The target is an HPr domain-containing protein: MTPFADTDDEDGELPPVPEGASARDLPIINRRGLHARASAKFVQTVEKFGSEVTVSRGGETVGGRSIMGLLTLGAAQGTSIRVTALGPDQDSCMEAITALLANRFGEDE

The starting binder is a nanobody, numbered sequentially along its chain: EVQLVESGGGLVQAGGSLRLSCAASGFTVSDYSMGWYRQAPGKQRVVVASINAGGSTSYANSVKGRFTISRDNAKNTVYLQMNSLKPEDTAVYYCARFNLAVAVSEASWGQGTQVTVSS

Backbone model:
Amino acid sequence: MTPFADTDDEDGELPPVPEGASARDLPIINRRGLHARASAKFVQTVEKFGSEVTVSRGGETVGGRSIMGLLTLGAAQGTSIRVTALGPDQDSCMEAITALLANRFGEDE
Amino acid sequence: EVQLVESGGGLVQAGGSLRLSCAASGFTVSDYSMGWYRQAPGKQRVVVASINAGGSTSYANSVKGRFTISRDNAKNTVYLQMNSLKPEDTAVYYCARFNLAVAVSEASWGQGTQVTVSS
Repeated sequence: MTPFADTDDEDGELPPVPEGASARDLPIINRRGLHARASAKFVQTVEKFGSEVTVSRGGETVGGRSIMGLLTLGAAQGTSIRVTALGPDQDSCMEAITALLANRFGEDE
Repeated sequence: EVQLVESGGGLVQAGGSLRLSCAASGFTVSDYSMGWYRQAPGKQRVVVASINAGGSTSYANSVKGRFTISRDNAKNTVYLQMNSLKPEDTAVYYCARFNLAVAVSEASWGQGTQVTVSS
């Protein structure tokens, strides 16, 4: 098992990180990846915070409160996403997102 | 052209109040998330308050209960009401429209408005 797969993002044009924002590259480790339920859990987690959140993969950037946007990224197990958060609670927001992904979105596998 | 002009800073005694204004042109403030940053001497700029398009607000713990962000859509203006001011609130305050797709360099910031809280 590779807990972090960061091999193919060099051909994506990730947006620059805004001054003051938090950004992290986070691996997708649950078997189904960013499928509908995982995406809904991601949005539910972000909605607890006031920070603006974006998610990027392969040159695509979507809003962290858009279930359809997250599904469009198509992030499968073994890939990584970049999460950017900007707001007064951005560090807590990032910690919550990191924990959610590390816990496989609450899925057994 | 998008412009944001901050005003309302000044010198105030600890425990006092100030209201900052951010007049916007070139866009409608209620369509975006807006925020107030501050930069204390020798420190990085940090976001202390935000208001999203739907009107929901968020605050840094250090200012929660003392600062209130609001907007007046008719005047296209965002405000920061600062109560119970402390010397630690001394900083230059900047208004910004949040844009996660664009890095903001030092040269992209306006002058801001100075708030000085004396003990």

All structures and binding effects described here come from computation, not from measurement.

## Step 1: S58E+L100V

Our model estimates that S58E+L100V diminishes binding relative to the starting design, which remains the running best. In that design, the binder's Ser58 in CDR2 rests against the target's Pro88, while Leu100 in CDR3 lies across the target's Pro18, Glu52, Thr54 and Leu86. The variant cannot be placed reliably on the target, so its contacts are unknown. Valine's shorter reach or the new negative charge could be responsible.

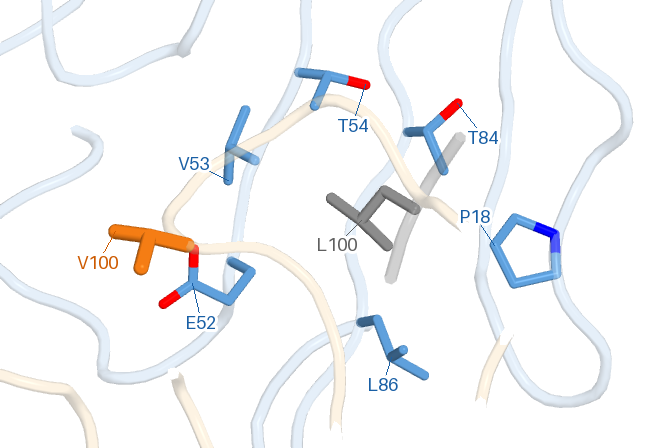
L100V laid onto the earlier design's pose, with the old side chain in gray, the new one in orange, and target residues Pro18, Glu52, Val53, Thr54, Thr84 and Leu86 in blue. Dashes in these pictures mark polar contacts in a single prediction; the text follows the consensus of the predictions, so the two can differ.

## Step 2: S58T

Computed scoring of S58T against the target places it above the running best. Where serine touches only the target's Pro88, threonine also reaches Gly50 and Asp89. It keeps the hydroxyl and adds a methyl group, which probably fills a little space against these target loops without adding charge. S58T is carried forward.

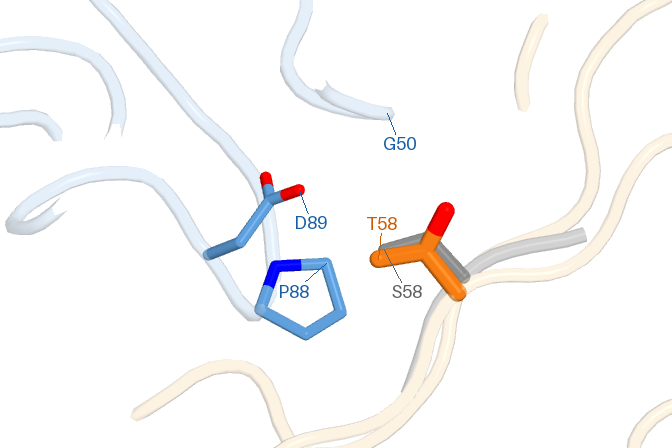
S58T with the target's Gly50, Pro88 and Asp89.

## Step 3: S33N+L100F

The S33N+L100F variant is predicted to be a far worse binder than the running best. Before the change, Ser33 in the binder's CDR1 forms a hydrogen bond with the target's Glu52, and Leu100 sits against that glutamate and the target's Thr54. Afterward, no dependable pose emerges. Both new side chains are larger and may crowd this target strand, but their effects cannot be separated. Neither is kept.

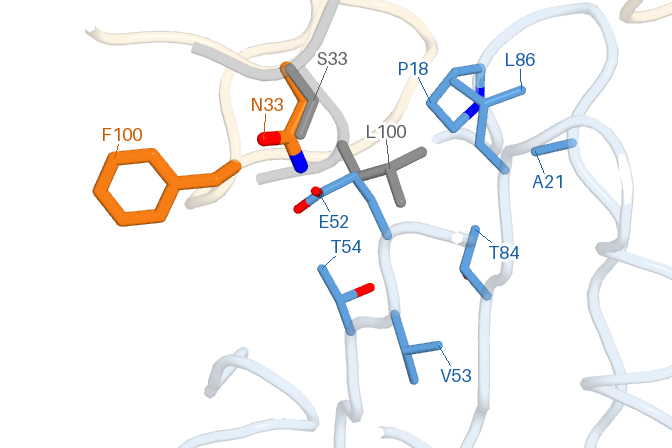
S33N+L100F laid onto the earlier pose, with target residues including Pro18, Glu52, Thr54 and Leu86.

## Step 4: S33G+N52G

Within the binder, the S33G+N52G change sharply decreases predicted affinity and is dropped. Glycine at position 33 lacks the hydroxyl that serine offers the target's Glu52. The binder's own Asn52 has no consistent target contact to lose, although glycines could loosen both CDR1 and CDR2. With no trustworthy pose for the variant, these explanations remain inferences.

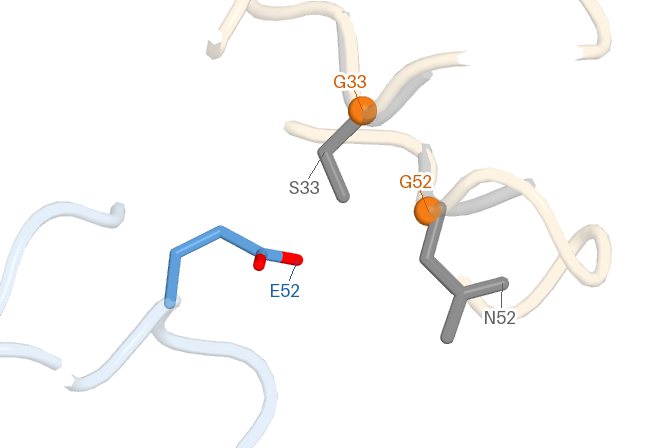
S33G+N52G laid onto the earlier pose, beside the target's Glu52.

## Step 5: S33M

Our model estimates that S33M greatly diminishes binding. The variant has no reliable pose, but this time the loss belongs to a single substitution. Methionine's side chain cannot donate a hydrogen bond to the target's Glu52 and needs much more room than serine, suggesting that this spot suits a small polar residue. Ser33 stays.

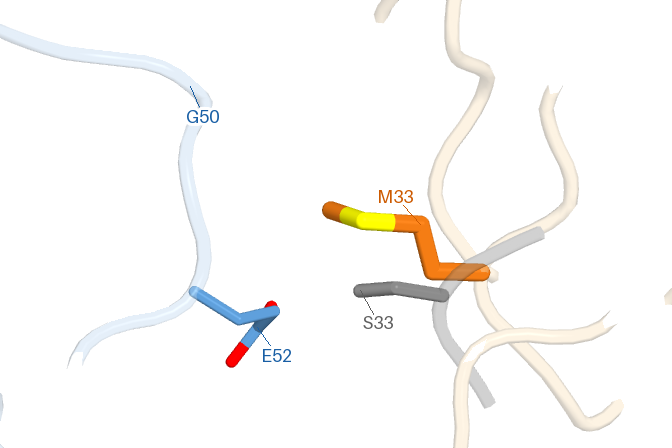
S33M with the target's Gly50 and Glu52.

## Step 6: A101L+V102L

Scoring of A101L+V102L places it above the running best in predicted binding. In the binder's CDR3, Ala101 only grazes the target's Thr54, whereas Leu101 settles against it and extends to Val62 and Gly63. Position 102 makes no lasting contact as either valine or leucine. Extra nonpolar contact from Leu101 is a plausible explanation, though neither substitution is tested alone. Both are carried forward.

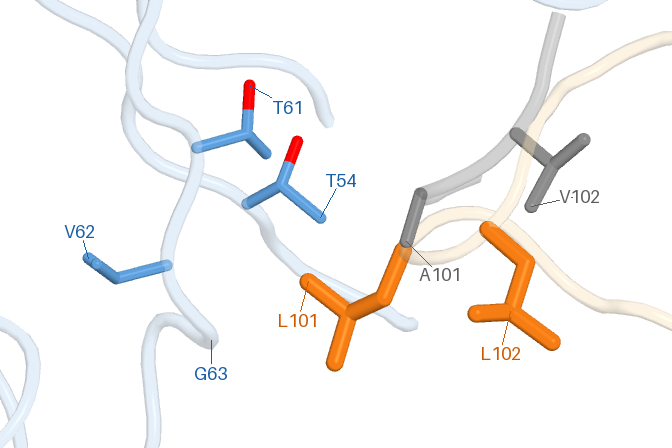
A101L+V102L with the target's Thr54, Thr61, Val62 and Gly63.

## Step 7: Y59L+F98L

Against this target, the Y59L+F98L variant is modelled as a better binder than the running best. Binder position 59 just brushes the target's Pro88 before and after. Phe98 contacts the target's Glu52 and Leu86, while Leu98 keeps only Leu86, and the binder's Leu101 loses touch with the target's Val62. These contacts do not explain the gain. The pair joins S58T and A101L+V102L in the running best.

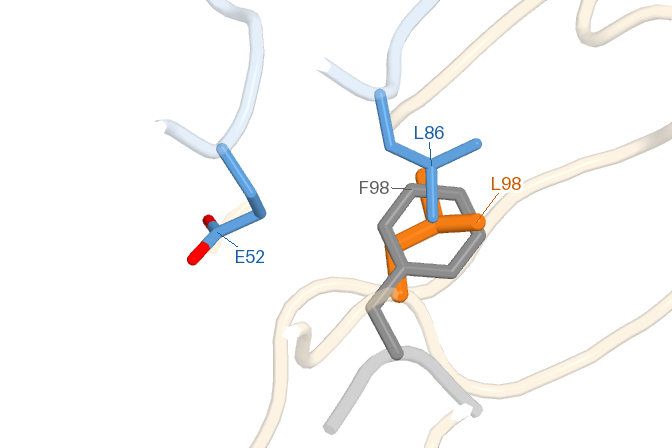
F98L with the target's Glu52 and Leu86.

## Step 8: S33M+A103L

The S33M+A103L change decreases the binder's expected affinity. Met33 lies against the target's Glu52, but the hydrogen bond made by serine is gone. Binder position 103 has no steady contact with either side chain. The likeliest reading is that a greasy contact is a poor replacement for a hydrogen bond to a carboxylate. The running best is unchanged.

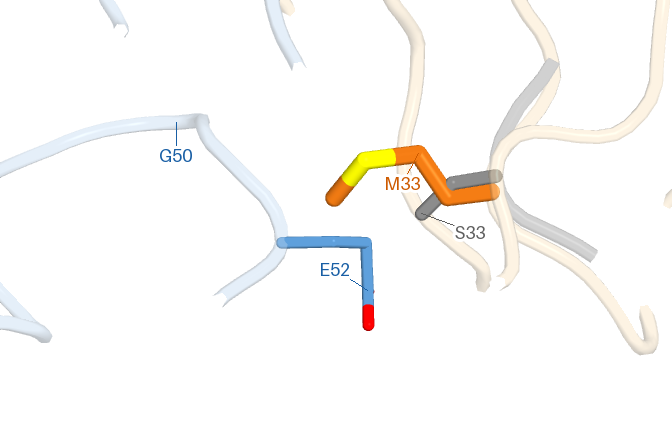
S33M beside target residues Gly50 and Glu52.

## Step 9: S33M+N99D

Our model estimates that S33M+N99D weakens binding severely, and it finds no convincing pose. The binder again gives up the serine that bonds to the target's Glu52. Asn99 in CDR3 has no stable target contact, but aspartate adds a negative charge to a loop that lies near that same glutamate. Either substitution could contribute, and both are discarded.

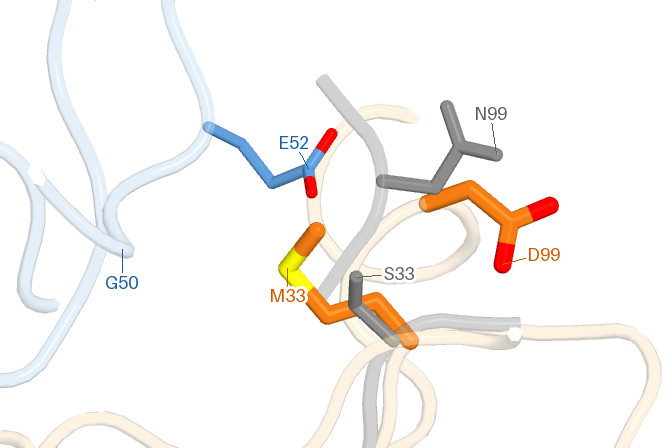
S33M+N99D laid onto the earlier pose, with the target's Gly50 and Glu52.

## Step 10: A107D

Computed scoring of A107D places it far below the running best. Ala107 in the binder's CDR3 makes no consistent contact with the target, and the variant's placement is uncertain, so contacts offer no explanation. Aspartate might disturb the shape of the loop, or its charge might be unwelcome near an acidic site. Alanine is retained.

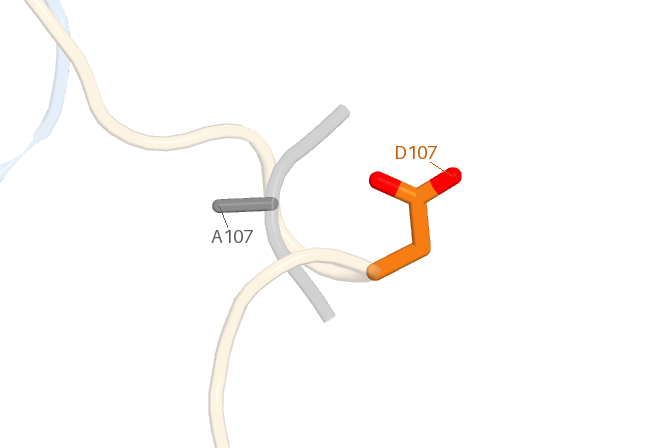
A107D laid onto the earlier pose, with no target residue close enough to draw.

## Step 11: N99D+E106L

The N99D+E106L variant is predicted to be a worse binder than the running best and is set aside. Unlike the uncharged asparagine, Asp99 puts a negative charge close to the target's Glu52. The binder's Leu101 also loses its contact with the target's Thr54, while position 106 makes no steady contact before or after. Repulsion between the two carboxylates may be nudging CDR3 out of place.

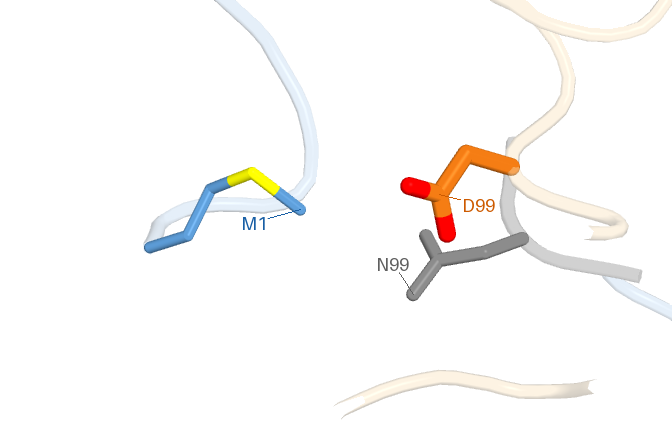
N99D with the target's Met1.

## Step 12: T58I+L98I

Within the binder, T58I+L98I decreases modelled affinity. Both positions keep their target partners: Gly50, Pro88 and Asp89 for Ile58, and Leu86 for Ile98. The losses appear elsewhere, as the binder's Ser33 no longer bonds to the target's Glu52 and its framework Tyr37 leaves the target's Leu86. The new shapes may shift how the whole nanobody sits. Neither substitution is kept.

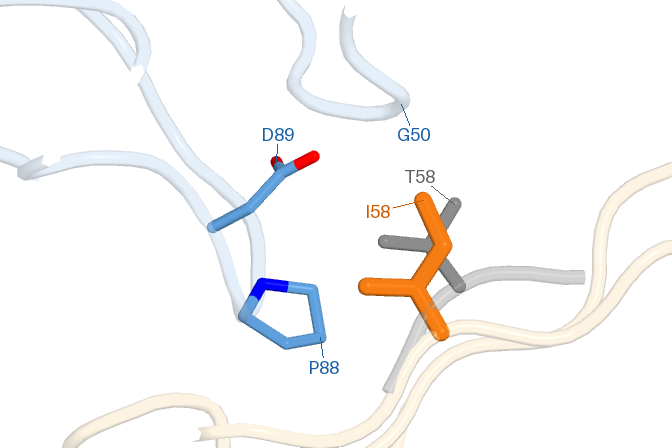
T58I with the target's Gly50, Pro88 and Asp89.

## Step 13: N99D

Our model estimates that N99D alone greatly diminishes binding, even though the binder's Asn99 has no regular target partner. There is no reliable pose to inspect, but repulsion from the target's Glu52, suggested by step 11, would fit. The milder loss in that step hints that E106L partly compensates, perhaps by removing a negative charge as another is added. Asn99 stays.

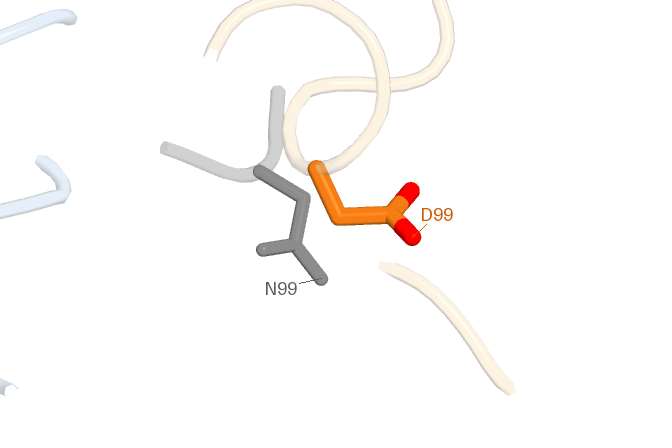
N99D laid onto the earlier pose, with no target residue near enough to show.

## Step 14: D31S+N99D

Scoring of D31S+N99D puts its predicted binding far below that of the running best. Neither original binder residue contacts the target steadily, and the variant cannot be positioned with confidence. Removing the charge of Asp31 in CDR1 brings no evident rescue of N99D, which suggests that the location of a charge matters as well as the total. The pair is dropped.

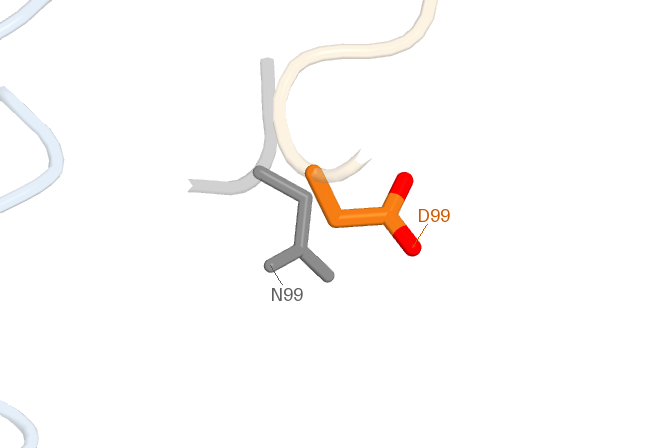
N99D from this variant laid onto the earlier pose, with no target residue within drawing distance.

## Step 15: T58E

The T58E variant is expected to be a far worse binder than the running best. Glu58 still touches the target's Pro88 and Asp89, but it loses threonine's contact with Gly50 and brings its carboxylate close to that of Asp89. Repulsion and a poorer fit probably both contribute, and the same charge may have played a part in step 1. Thr58 is retained.

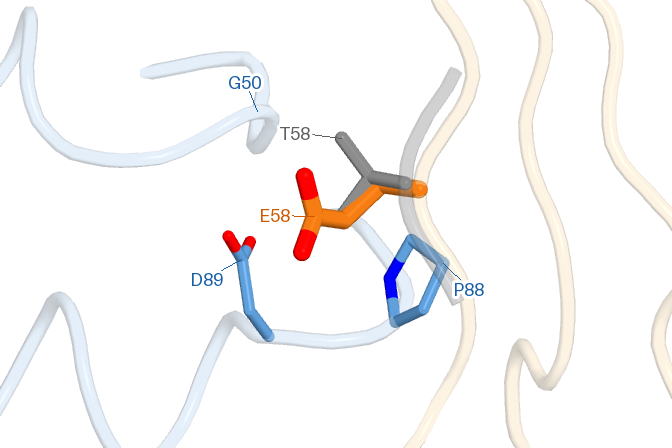
T58E with the target's Gly50, Pro88 and Asp89.

## Step 16: T58M+L98I

The T58M+L98I change decreases the binder's computed affinity and is not kept. Met58 holds on to the target's Pro88 and Asp89 but loses Gly50. Ile98 touches the target's Glu52 as well as Leu86, yet the hydrogen bond from the binder's Ser33 to Glu52 disappears. Both variants containing L98I lose this bond, but both also replace Thr58, so the cause cannot be assigned to either position.

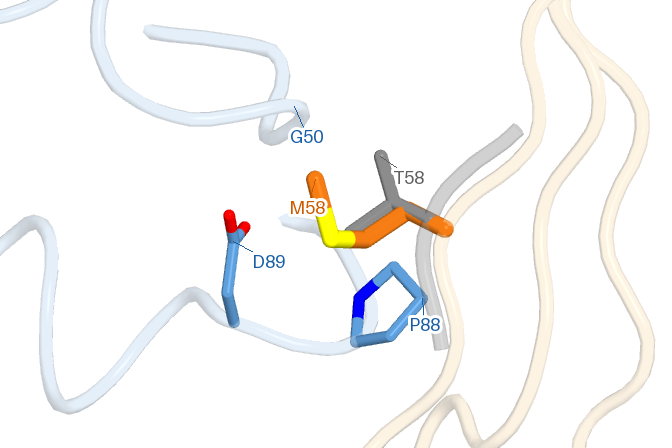
T58M with the target's Gly50, Pro88 and Asp89.

## The final design

The overall best is the design from step 7, carrying S58T+Y59L+F98L+A101L+V102L. It is predicted to bind far better than the starting nanobody, with moderate confidence in the modelled interface.

Its sequence is: EVQLVESGGGLVQAGGSLRLSCAASGFTVSDYSMGWYRQAPGKQRVVVASINAGGSTTLANSVKGRFTISRDNAKNTVYLQMNSLKPEDTAVYYCARLNLLLAVSEASWGQGTQVTVSS

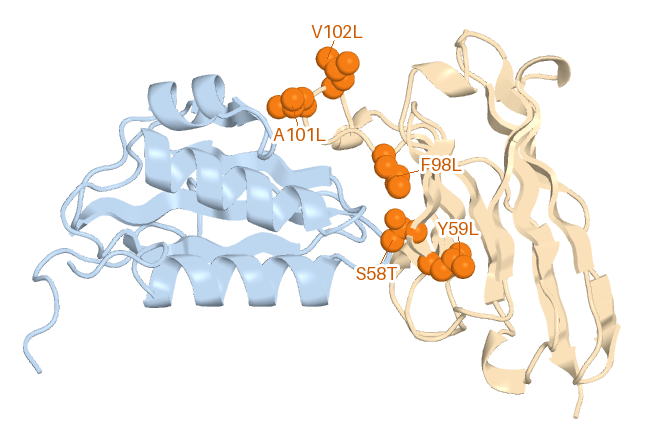
The whole final complex, with the target in pale blue, the binder in pale orange, and side chains that differ from the start as orange spheres.

## What this target wants from a binder

The predictions favor aliphatic side chains in CDR3 against the target's strands. The binder's Leu100 has the broadest reach, covering the target's Pro18, Glu52 to Thr54, and Thr84 to Leu86. Around it, Leu98 meets the target's Leu86, Leu101 meets Thr54 and Val104 meets Pro18. Variants that replace Leu98 or Leu100 fare worse, though always with a second substitution present.

The target's stretch from Leu86 to Asp89 is held by the binder's Tyr37, Val47, Ser50, Thr58 and Ala60. At position 58, compact, uncharged threonine is the favored residue among those tried. Two polar links complete the interface: a hydrogen bond from the binder's small Ser33 to the target's Glu52, and a salt bridge from its framework Arg45, never varied here, to the target's Glu19.

The predictions argue against giving up the hydroxyl of Ser33, and against adding acidic residues at binder positions 58, 99 or 107. With Glu19, Glu52 and Asp89 on the target's side of the interface, a new negative charge may be costly even at a position that makes no steady contact.